The target was an Immunity protein 35 domain-containing protein from Streptomycetaceae.

Target sequence (residues named without a prefix): MREQDEALQAAAAFLARSQRDTEPPLAIDTELVRESNGLLIVPYNSVQYLASREAREQLLDCWPILVDLERGDVRFGTLEERHLWKNTSA

Starting antibody Fv (heavy chain H:, light chain L:, each numbered sequentially): VH: EVQLVQSGAEVKKPGSSVKVSCKASGGTSNNYLLSWVRQAPGQGLEWMGGIITLWDTTNYAQKFQGRVTITADESTSTAYMELSSLRSEDTAVYYCARLAPGRIGILPISWGQGTLVTVSS VL: NFMLTQPHSVSESPGKTVTISCTRSSGNIGPYDVYWYQQRPGSAPTTVIYRGSERPSGVPDRFSGSIDSSSNSASLTISGLKTEDEADYYCQSQDDSILNWVFGGGTKLTVL

The predicted pose of the binder on its target:
């Protein structure tokens, strides 16, 4: 099993490896990190959006990073896993 | 690049509901933002609400809260807008408008051809 | 919670330049905040400017968009006006969410 701090560092390293030169700088949204079903669910967005929270700066195609807390595997989530991070309005 | 085809024109009575569809073709992503926008005769564009499929998140303009429901069926690449308790003031052309997704930001919006909904007694 | 104000109409001669303003009533306008749509009579809107100044493929380079933060406004500029540019033009921006759109009232462009 991974401690949460180790899991977050793994997610950050994964995000850095996935970033392309044509993209704005990316960072983990630490306010939205949560744990469910043995997975750490790690949303991310642009550094600018995370600082401003302005809607116009939000990147729309940021599939959350999932860290398996037992095995340490790191990957992007899939559409079938959307229930892990969806934001349902009341 | 993405083509949006909406369902055909409808004539409705006051108090009924209408459900308009918007089918996408030529797109590659199953994540998108799609808004519904209407235009009454001789009037401007009015935003009704929208959906983001990655988050399964909807939001509605306050004017339509409680009367509008927006859904998406990713298996058929089709979004829907249902407006209930129709009034004559709801006579309008209803458009879907879809953002092409990208991690580098919001891409240009594609528009459907529009669906005329006429509410008359 | 903000409004976008556009002139009701503008007119100008073929070959000349017209600028359509779009002023945000409250909150700061950002460099990527504004979209512009062209709507010819009887047709659906089409996007002519996105993210303040970007042109979609197929939009002539005589269409340009800009943001002026000091006046809290955006502008659509059409140079070398053609009769085919006669249309309604709408600006649009987002409020506190990417799912909360605000349209300007629209500007009727007449090319005389």
């Amino acid at each position: 099993m991974r401690e949460q701090d180790e899991a977050l560092q793994a997610a950050a390293a994964f995000l850095a490896r996935s970033q392309r030169d044509t993209e704005p700088p990316l960072a983990i949204d630490t306010e939205l990190v949560r744990e469910s079903n043995g997975l750490l669910i790690v949303p991310y967005n642009s550094v600018q959006y995370l600082a401003s929270r302005e809607a116009r700066e939000q990147l729309l195609d940021c599939w959350p990073i999932l860290v398996d807390l037992e095995r340490g595997d790191v990957r992007f989530g899939t559409l079938e896993e959307r229930h892990l991070w969806k934001n349902t309005s009341a | 690049e993405v083509q949006l085809v909406q369902s055909g024109a409808e004539v409705k009575k006051p108090g009924s509901s209408v459900k308009v569809s918007c089918k996408a073709s030529g797109g590659t992503s199953n994540n998108y933002l799609l808004s519904w926008v209407r235009q009454a005769p001789g009037q401007g564009l009015e935003w009704m609400g929208g959906i983001i499929t990655l988050w399964d998140t909807t939001n509605y303009a306050q004017k339509f809260q409680g009367r509008v429901t927006i859904t998406a069926d990713e298996s058929t690449s089709t979004a829907y807008m249902e407006l209930s308790s129709l009034r004559s003031e709801d006579t309008a052309v209803y458009y879907c408008a879809r953002l092409a997704p990208g991690r580098i930001g919001i891409l240009p919006i594609s528009w459907g051809q529009g669906t005329l909904v006429t509410v008359s007694s | 919670n903000f409004m976008l104000t556009q002139p009701h109409s503008v007119s100008e001669s073929p070959g000349k330049t017209v600028t359509i303003s779009c002023t945000r009533s409250s909150g700061n306008i950002g460099p990527y905040d504004v979209y512009w749509y062209q709507q010819r009579p009887g047709s659906a809107p089409t996007t002519v400017i996105y993210r303040g100044s970007e042109r979609p493929s197929g939009v002539p380079d005589r269409f340009s968009g800009s943001i002026d933060s000091s006046s809290n406004s955006a502008s659509l500029t059409i140079s070398g006006l053609k009769t085919e540019d006669e249309a309604d033009y709408y600006c649009q921006s987002q409020d506190d969410s990417i799912l909360n759109w605000v349209f300007g009232g629209g500007t009727k462009l007449t090319v005389l």

Every structure and every effect on binding described here was computed, not measured.

## Round 1: H:T58S

H:Thr58 in CDR-H2 was trimmed to serine, which kept the hydroxyl and removed a methyl group. The starting design could not be placed reliably on the target, so the threonine had no assignable partners. The variant ranked about the same and was equally hard to place. The starting design remained the parent sequence.

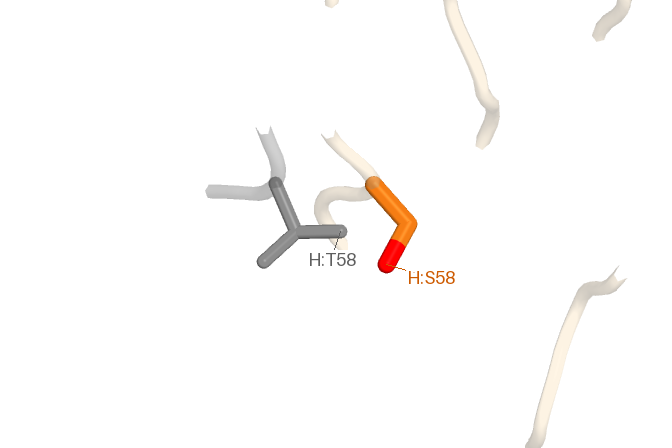
H:T58S is shown with the old side chain in gray and the new one in orange, with no target residue (blue in close-ups) near enough to draw. The close-ups each come from a single predicted structure, whose polar contacts are dashed; only those that persist from model to model count as bonds in the text.

## Round 2: H:R103N

In CDR-H3, H:Arg103, whose contacts were undefined, became asparagine. The mutation was predicted to diminish binding and was dropped. It removed both reach and positive charge, but without a dependable model of the complex, neither loss could be singled out.

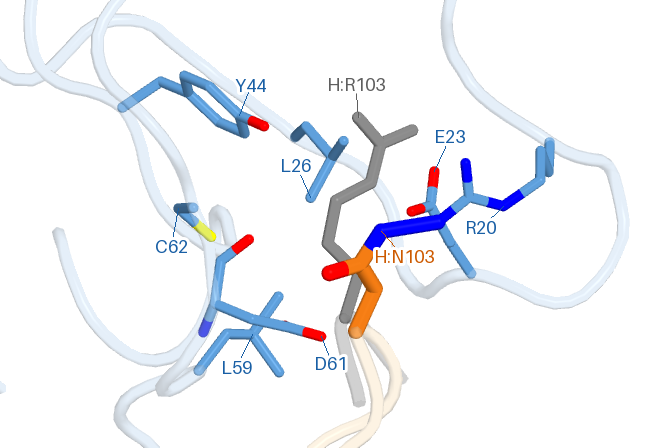
H:R103N is shown with target residues including Glu23, Leu26, Tyr44 and Asp61.

## Round 3: L:R51Y

Tyrosine replaced L:Arg51, a CDR-L2 residue with no established partner. This variant scored below the parent sequence. Its placement stayed uncertain, leaving no structural explanation for why a neutral ring did less well than a flexible cation.

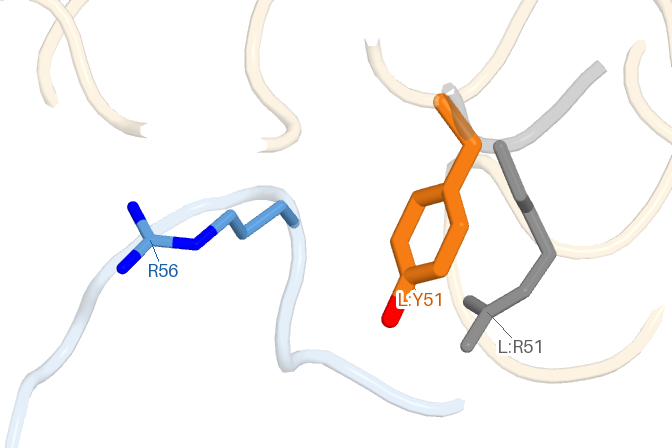
L:R51Y is shown beside target Arg56.

## Round 4: H:W55S+L:Q94W

This round removed a tryptophan from CDR-H2 and put one in place of L:Gln94 in CDR-L3, both at sites with unknown contacts. The pair ranked worse. No clear binding mode emerged, and the cost could not be divided between the mutations.

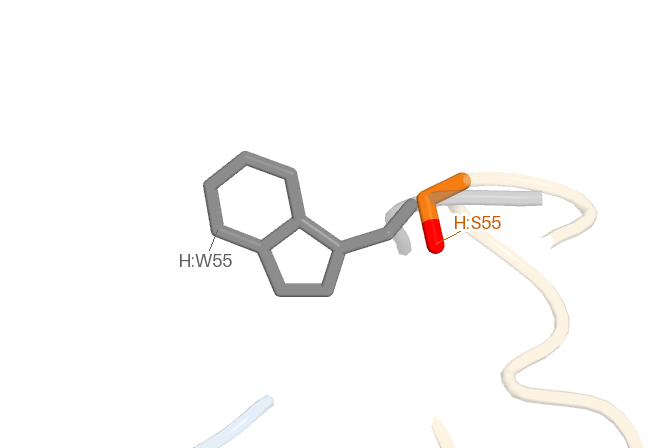
H:W55S is shown with the old binder laid onto the new pose and no target residue within drawing range.

## Round 5: H:L54W+H:T58L

H:Leu54 and H:Thr58, neither with defined partners, became tryptophan and leucine, adding hydrophobic bulk to CDR-H2. Together they were predicted to be harmful. The larger side chains did not settle the antibody on any particular surface.

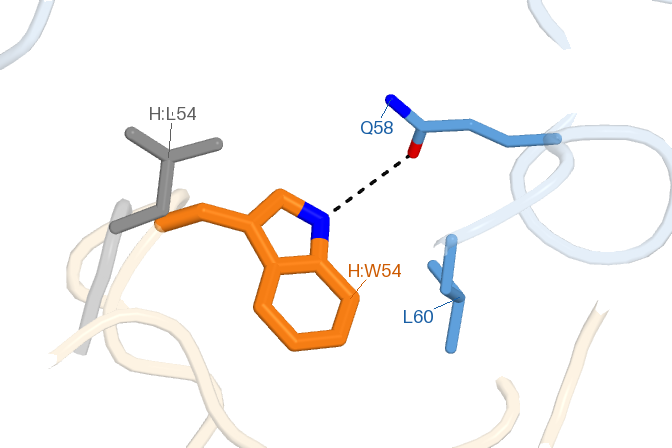
H:L54W is shown near target Gln58 and Leu60, with the old binder superposed on the new pose.

## Round 6: H:W55V+L:D33G

H:Trp55 became valine, while L:Asp33 in CDR-L1 gave way to glycine. What either had touched was unresolved. The combination was predicted to destabilize the complex, and its geometry was too uncertain to say whether the missing ring or the missing carboxylate mattered more.

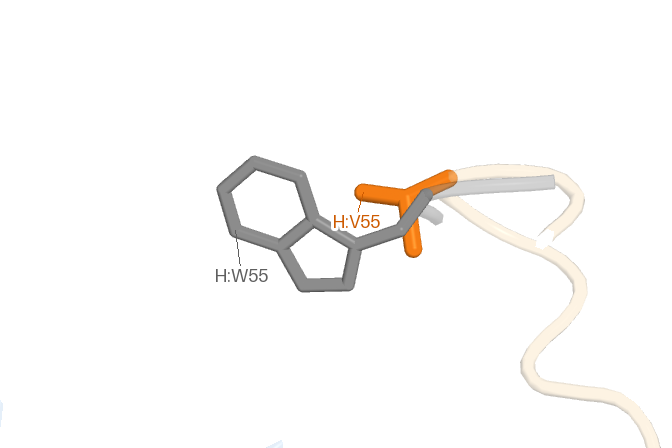
H:W55V is shown with the old binder overlaid on the new pose and no target residue close enough to include.

## Round 7: H:D56S

Serine took the place of H:Asp56, removing a negative charge from a CDR-H2 site whose neighbors on the target were unknown. The variant ranked worse than the parent sequence. Its model offered no trustworthy contacts to explain why.

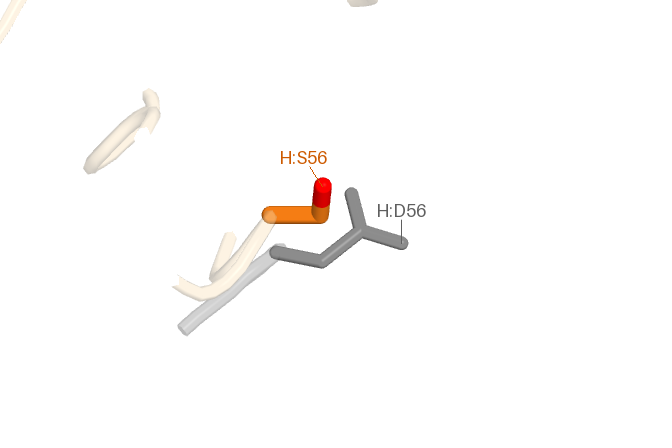
H:D56S is shown with the old binder laid onto the new pose and no target residue near enough to appear.

## Round 8: H:W55L

H:Trp55, still without assigned contacts, was changed on its own to leucine. This was predicted to diminish binding. The orientation remained doubtful, but the single mutation suggested that a smaller hydrophobic group could not stand in for the indole.

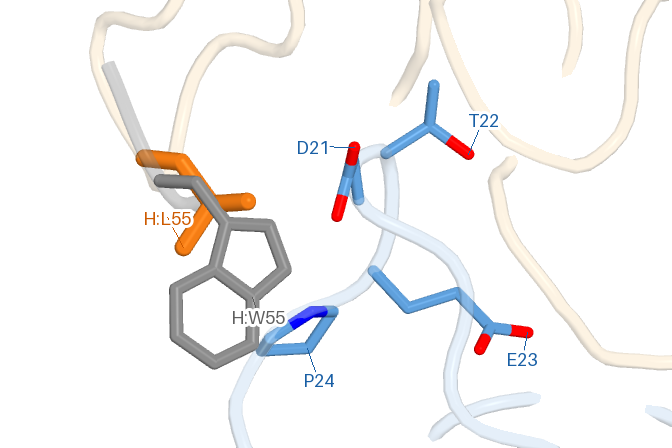
H:W55L is shown near target Asp21, Thr22, Glu23 and Pro24, with the old binder superposed on the new pose.

## Round 9: H:R103H

Histidine was substituted for H:Arg103, whose partners were still undetermined. The variant scored below the parent sequence and could not be positioned reliably. Taken with the asparagine result, this pointed to a need for arginine's length, its charge or both.

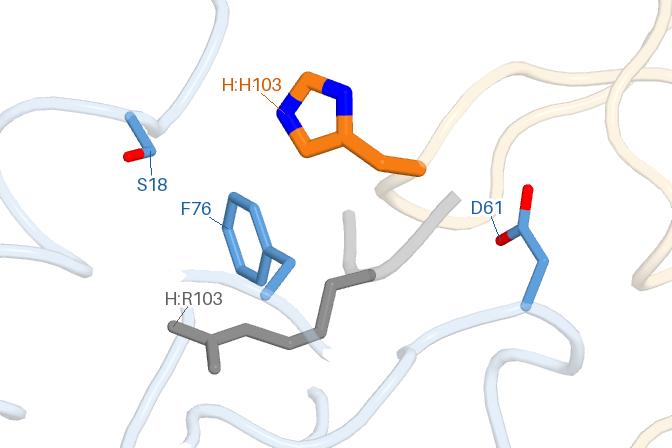
H:R103H is shown near target Ser18, Asp61 and Phe76, with the old binder overlaid on the new pose.

## Round 10: L:G30Y+L:P31K

The CDR-L1 neighbors L:Gly30 and L:Pro31, which had no defined contacts, became tyrosine and lysine. The pair was predicted to boost binding greatly, and the variant became the parent sequence.

The antibody now took up a well-defined position. L:Lys31 lay against Glu54 and made a main-chain hydrogen bond with the backbone of Arg56, which L:Tyr30 only grazed. Replacing proline frees a backbone amide and relaxes the loop, and lysine suits an acidic neighbor. Either could have helped, although neither mutation was tested alone.

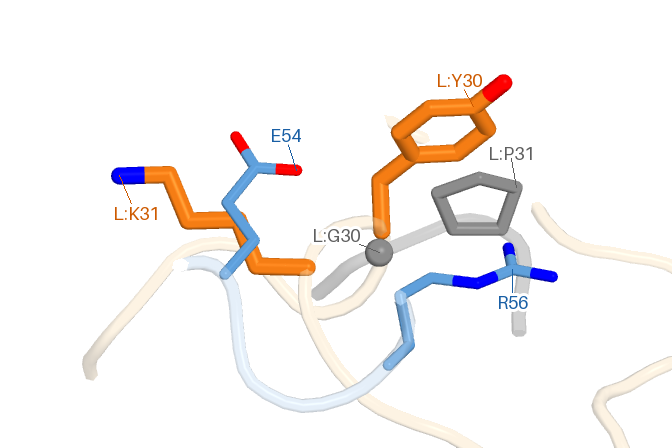
L:G30Y+L:P31K is shown with target Glu54 and Arg56, with the old binder laid onto the new pose.

## Round 11: H:P101R

H:Pro101 in CDR-H3, which rested against Leu60, was changed to arginine. The mutation was predicted to stabilize the complex and was carried forward.

The new side chain lay along Arg56 and hydrogen-bonded to the backbone of Ala55, Arg56 and Gln58, while its main chain paired with that of Leu60. The gain probably arose because a guanidinium group suits the carbonyls exposed at the end of a helix, and because proline has no amide hydrogen to donate. Nearby, the backbone of H:Arg103 gained a hydrogen bond to Asp61. That arginine lost its contact with Cys62, however, and H:Asn31 lost its hydrogen bonds to Leu60 and Asp61.

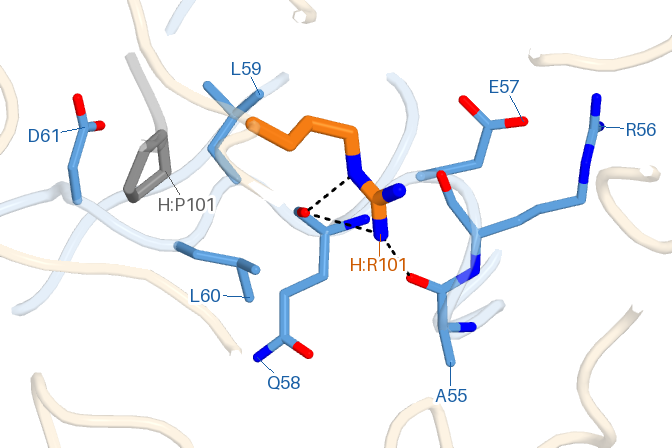
H:P101R is shown against the target segment from Ala55 to Asp61.

## Round 12: H:W55V+H:R103Y

Valine replaced H:Trp55, which touched Gln58 and Ser89 and paired backbones with Asn87, and tyrosine replaced H:Arg103. The arginine had formed a salt bridge with Glu23, hydrogen-bonded to Ser18, Tyr44 and Asp61, and leaned on Leu26 and Tyr44.

The variant ranked far worse, and the defined binding mode disappeared. Valine cannot cover the surface of an indole, nor can tyrosine supply the salt bridge, so both mutations may have contributed.

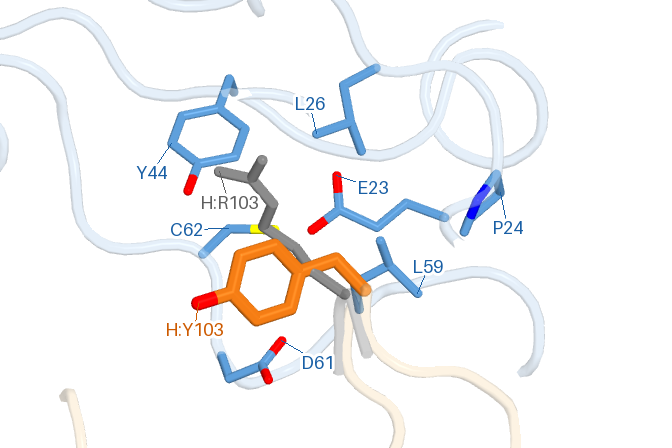
H:R103Y is shown among target residues including Glu23, Leu26, Tyr44 and Asp61.

## Round 13: H:T53S+L:Y32E

H:Thr53, whose backbone hydrogen-bonded to Arg82, became serine, and L:Tyr32, which just brushed Arg56, became glutamate. The pair was predicted to be harmless but brought no gain, and was not kept.

Both contacts persisted, though H:Asp56 lost its packing against Lys86. The tolerance made sense for a bond formed by the main chain and a residue at the margin of the interface.

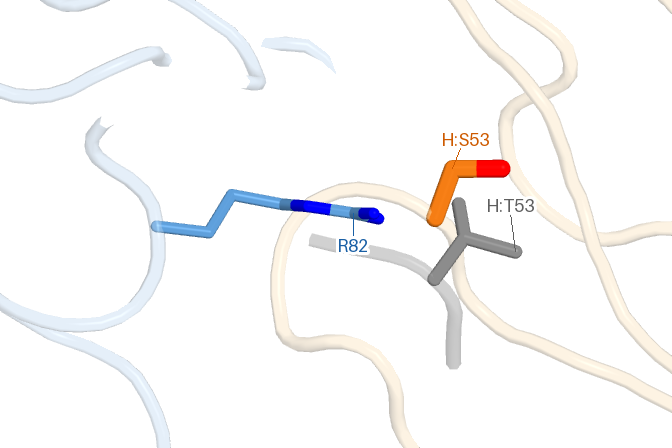
H:T53S is shown beside target Arg82.

## Round 14: L:K31E

This mutation reversed the charge of L:Lys31, which in the parent sequence engaged Arg56 through its backbone. It was predicted to diminish binding. Glutamate kept that hydrogen bond, so the penalty presumably came from the side chain, perhaps through repulsion from nearby Glu54.

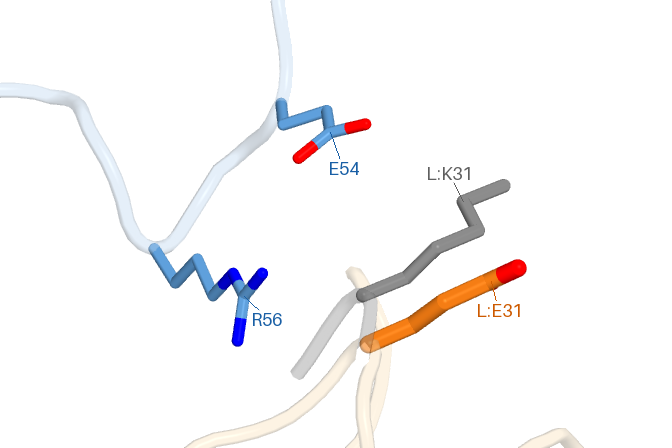
L:K31E is shown with target Glu54 and Arg56.

## Round 15: H:W55N

Asparagine replaced H:Trp55, removing the ring that sat against Gln58 and Ser89. The variant scored below the parent sequence. The backbone pairing with Asn87 survived, but the smaller residue rested on Lys86 instead. Every replacement tried here had shrunk the side chain and ranked worse, consistent with a need for a broad aromatic surface.

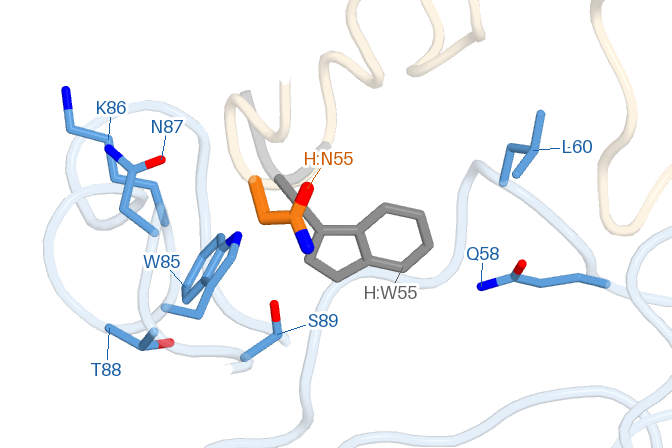
H:W55N is shown with target Gln58, Leu60 and the stretch from Trp85 to Ser89.

## Round 16: L:I98M

L:Ile98 in CDR-L3, in contact with Ala55 and Leu60, was exchanged for methionine. The variant ranked about level with the parent sequence, which was retained. Methionine kept both partners and also reached Gln58, suggesting that either hydrophobic shape covered this patch adequately.

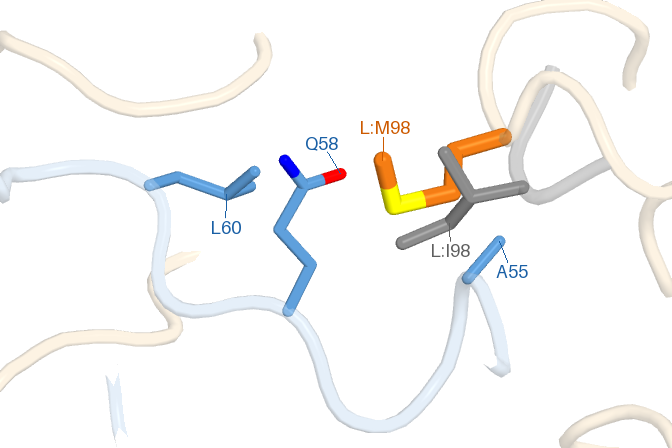
L:I98M is shown with target Ala55, Gln58 and Leu60.

## Round 17: H:I104Y

H:Ile104 in CDR-H3, which made only glancing contact with Arg20, became tyrosine. The mutation was predicted to be helpful and joined the parent sequence.

The tyrosine itself scarcely reached Asp61, so its own contacts explained little. Elsewhere, H:Asn31 gained side-chain and backbone hydrogen bonds to Asp61, H:Arg103 gave up its backbone bond to that residue, and H:Ile52 settled against Leu60. The benefit may therefore have been indirect, through an adjustment in how the heavy-chain loops sat.

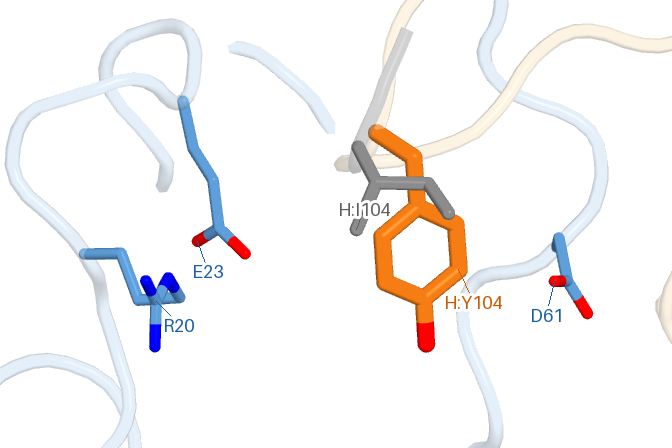
H:I104Y is shown with target Arg20, Glu23 and Asp61.

## Round 18: H:W55L+H:G102I

H:Trp55, by now nestled against Pro43, Trp85, Thr88 and Ser89, became leucine, and H:Gly102, lightly touching Leu59 and Asp61, became isoleucine. The variant scored far below the parent sequence and could no longer be placed reliably. Leucine had already been unfavorable alone, and a branched side chain in place of glycine may have crowded or distorted CDR-H3, though that mutation was never isolated.

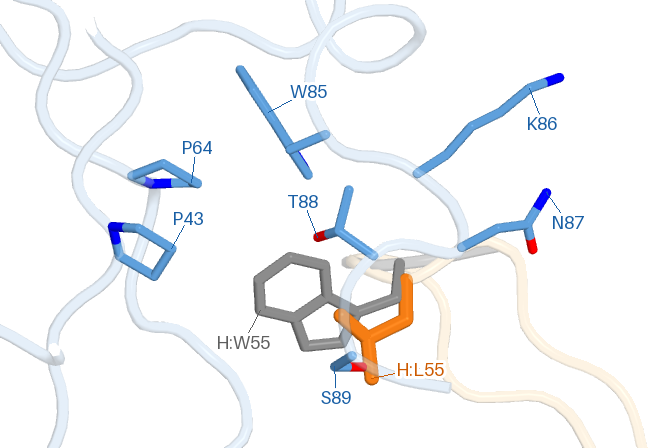
H:W55L is shown with target Pro43, Pro64 and Trp85 through Ser89, with the variant laid onto the earlier design's pose.

## The final design and what the target favored

The best design of the series was that of round 17, carrying L:G30Y+L:P31K+H:P101R+H:I104Y. It ranked far better than the start and had a confidently predicted interface.

Final sequence: VH: EVQLVQSGAEVKKPGSSVKVSCKASGGTSNNYLLSWVRQAPGQGLEWMGGIITLWDTTNYAQKFQGRVTITADESTSTAYMELSSLRSEDTAVYYCARLARGRYGILPISWGQGTLVTVSS VL: NFMLTQPHSVSESPGKTVTISCTRSSGNIYKYDVYWYQQRPGSAPTTVIYRGSERPSGVPDRFSGSIDSSSNSASLTISGLKTEDEADYYCQSQDDSILNWVFGGGTKLTVL

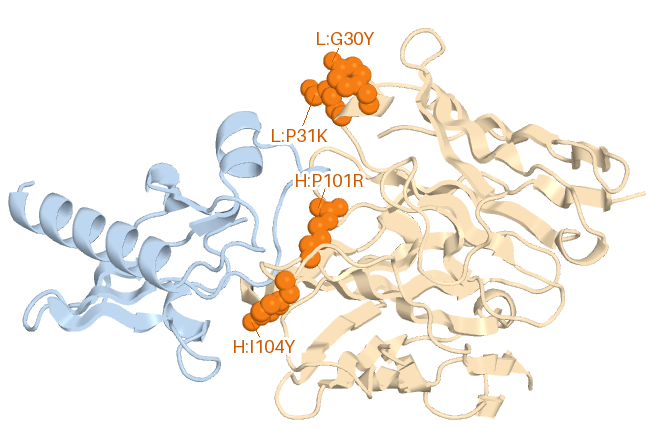
The whole final complex is shown with the target in pale blue, the binder in pale orange and the side chains that differ from the start as orange spheres.

The predictions favored a binder centered on the target segment from Ala55 to Trp63. H:Arg101 supplied hydrogen-bond donors for its exposed backbone, the aliphatic H:Ile52, H:Leu99 and L:Ile98 covered Leu60, and the polar H:Asn31 engaged Asp61. At the edge, lysine was preferred to glutamate at L:31, in a loop that also carried L:Tyr30, and tyrosine was preferred to isoleucine at H:104.

On one flank, the models favored the long, cationic H:Arg103 for Glu23, Ser18 and Tyr44. On the other, they favored the large aromatic H:Trp55, accompanied by CDR-H2 backbone bonds to Arg82, Trp85 and Asn87 and a salt bridge from framework H:Glu74 to Arg82.

The substitutions tried at H:53, L:32 and L:98 were tolerated. The predictions argued against proline at H:101, the glycine-proline pair at L:30 and L:31, an acid at L:31, tyrosine in place of L:Arg51, and any sacrifice of the bulk of H:Trp55 or the charge and reach of H:Arg103.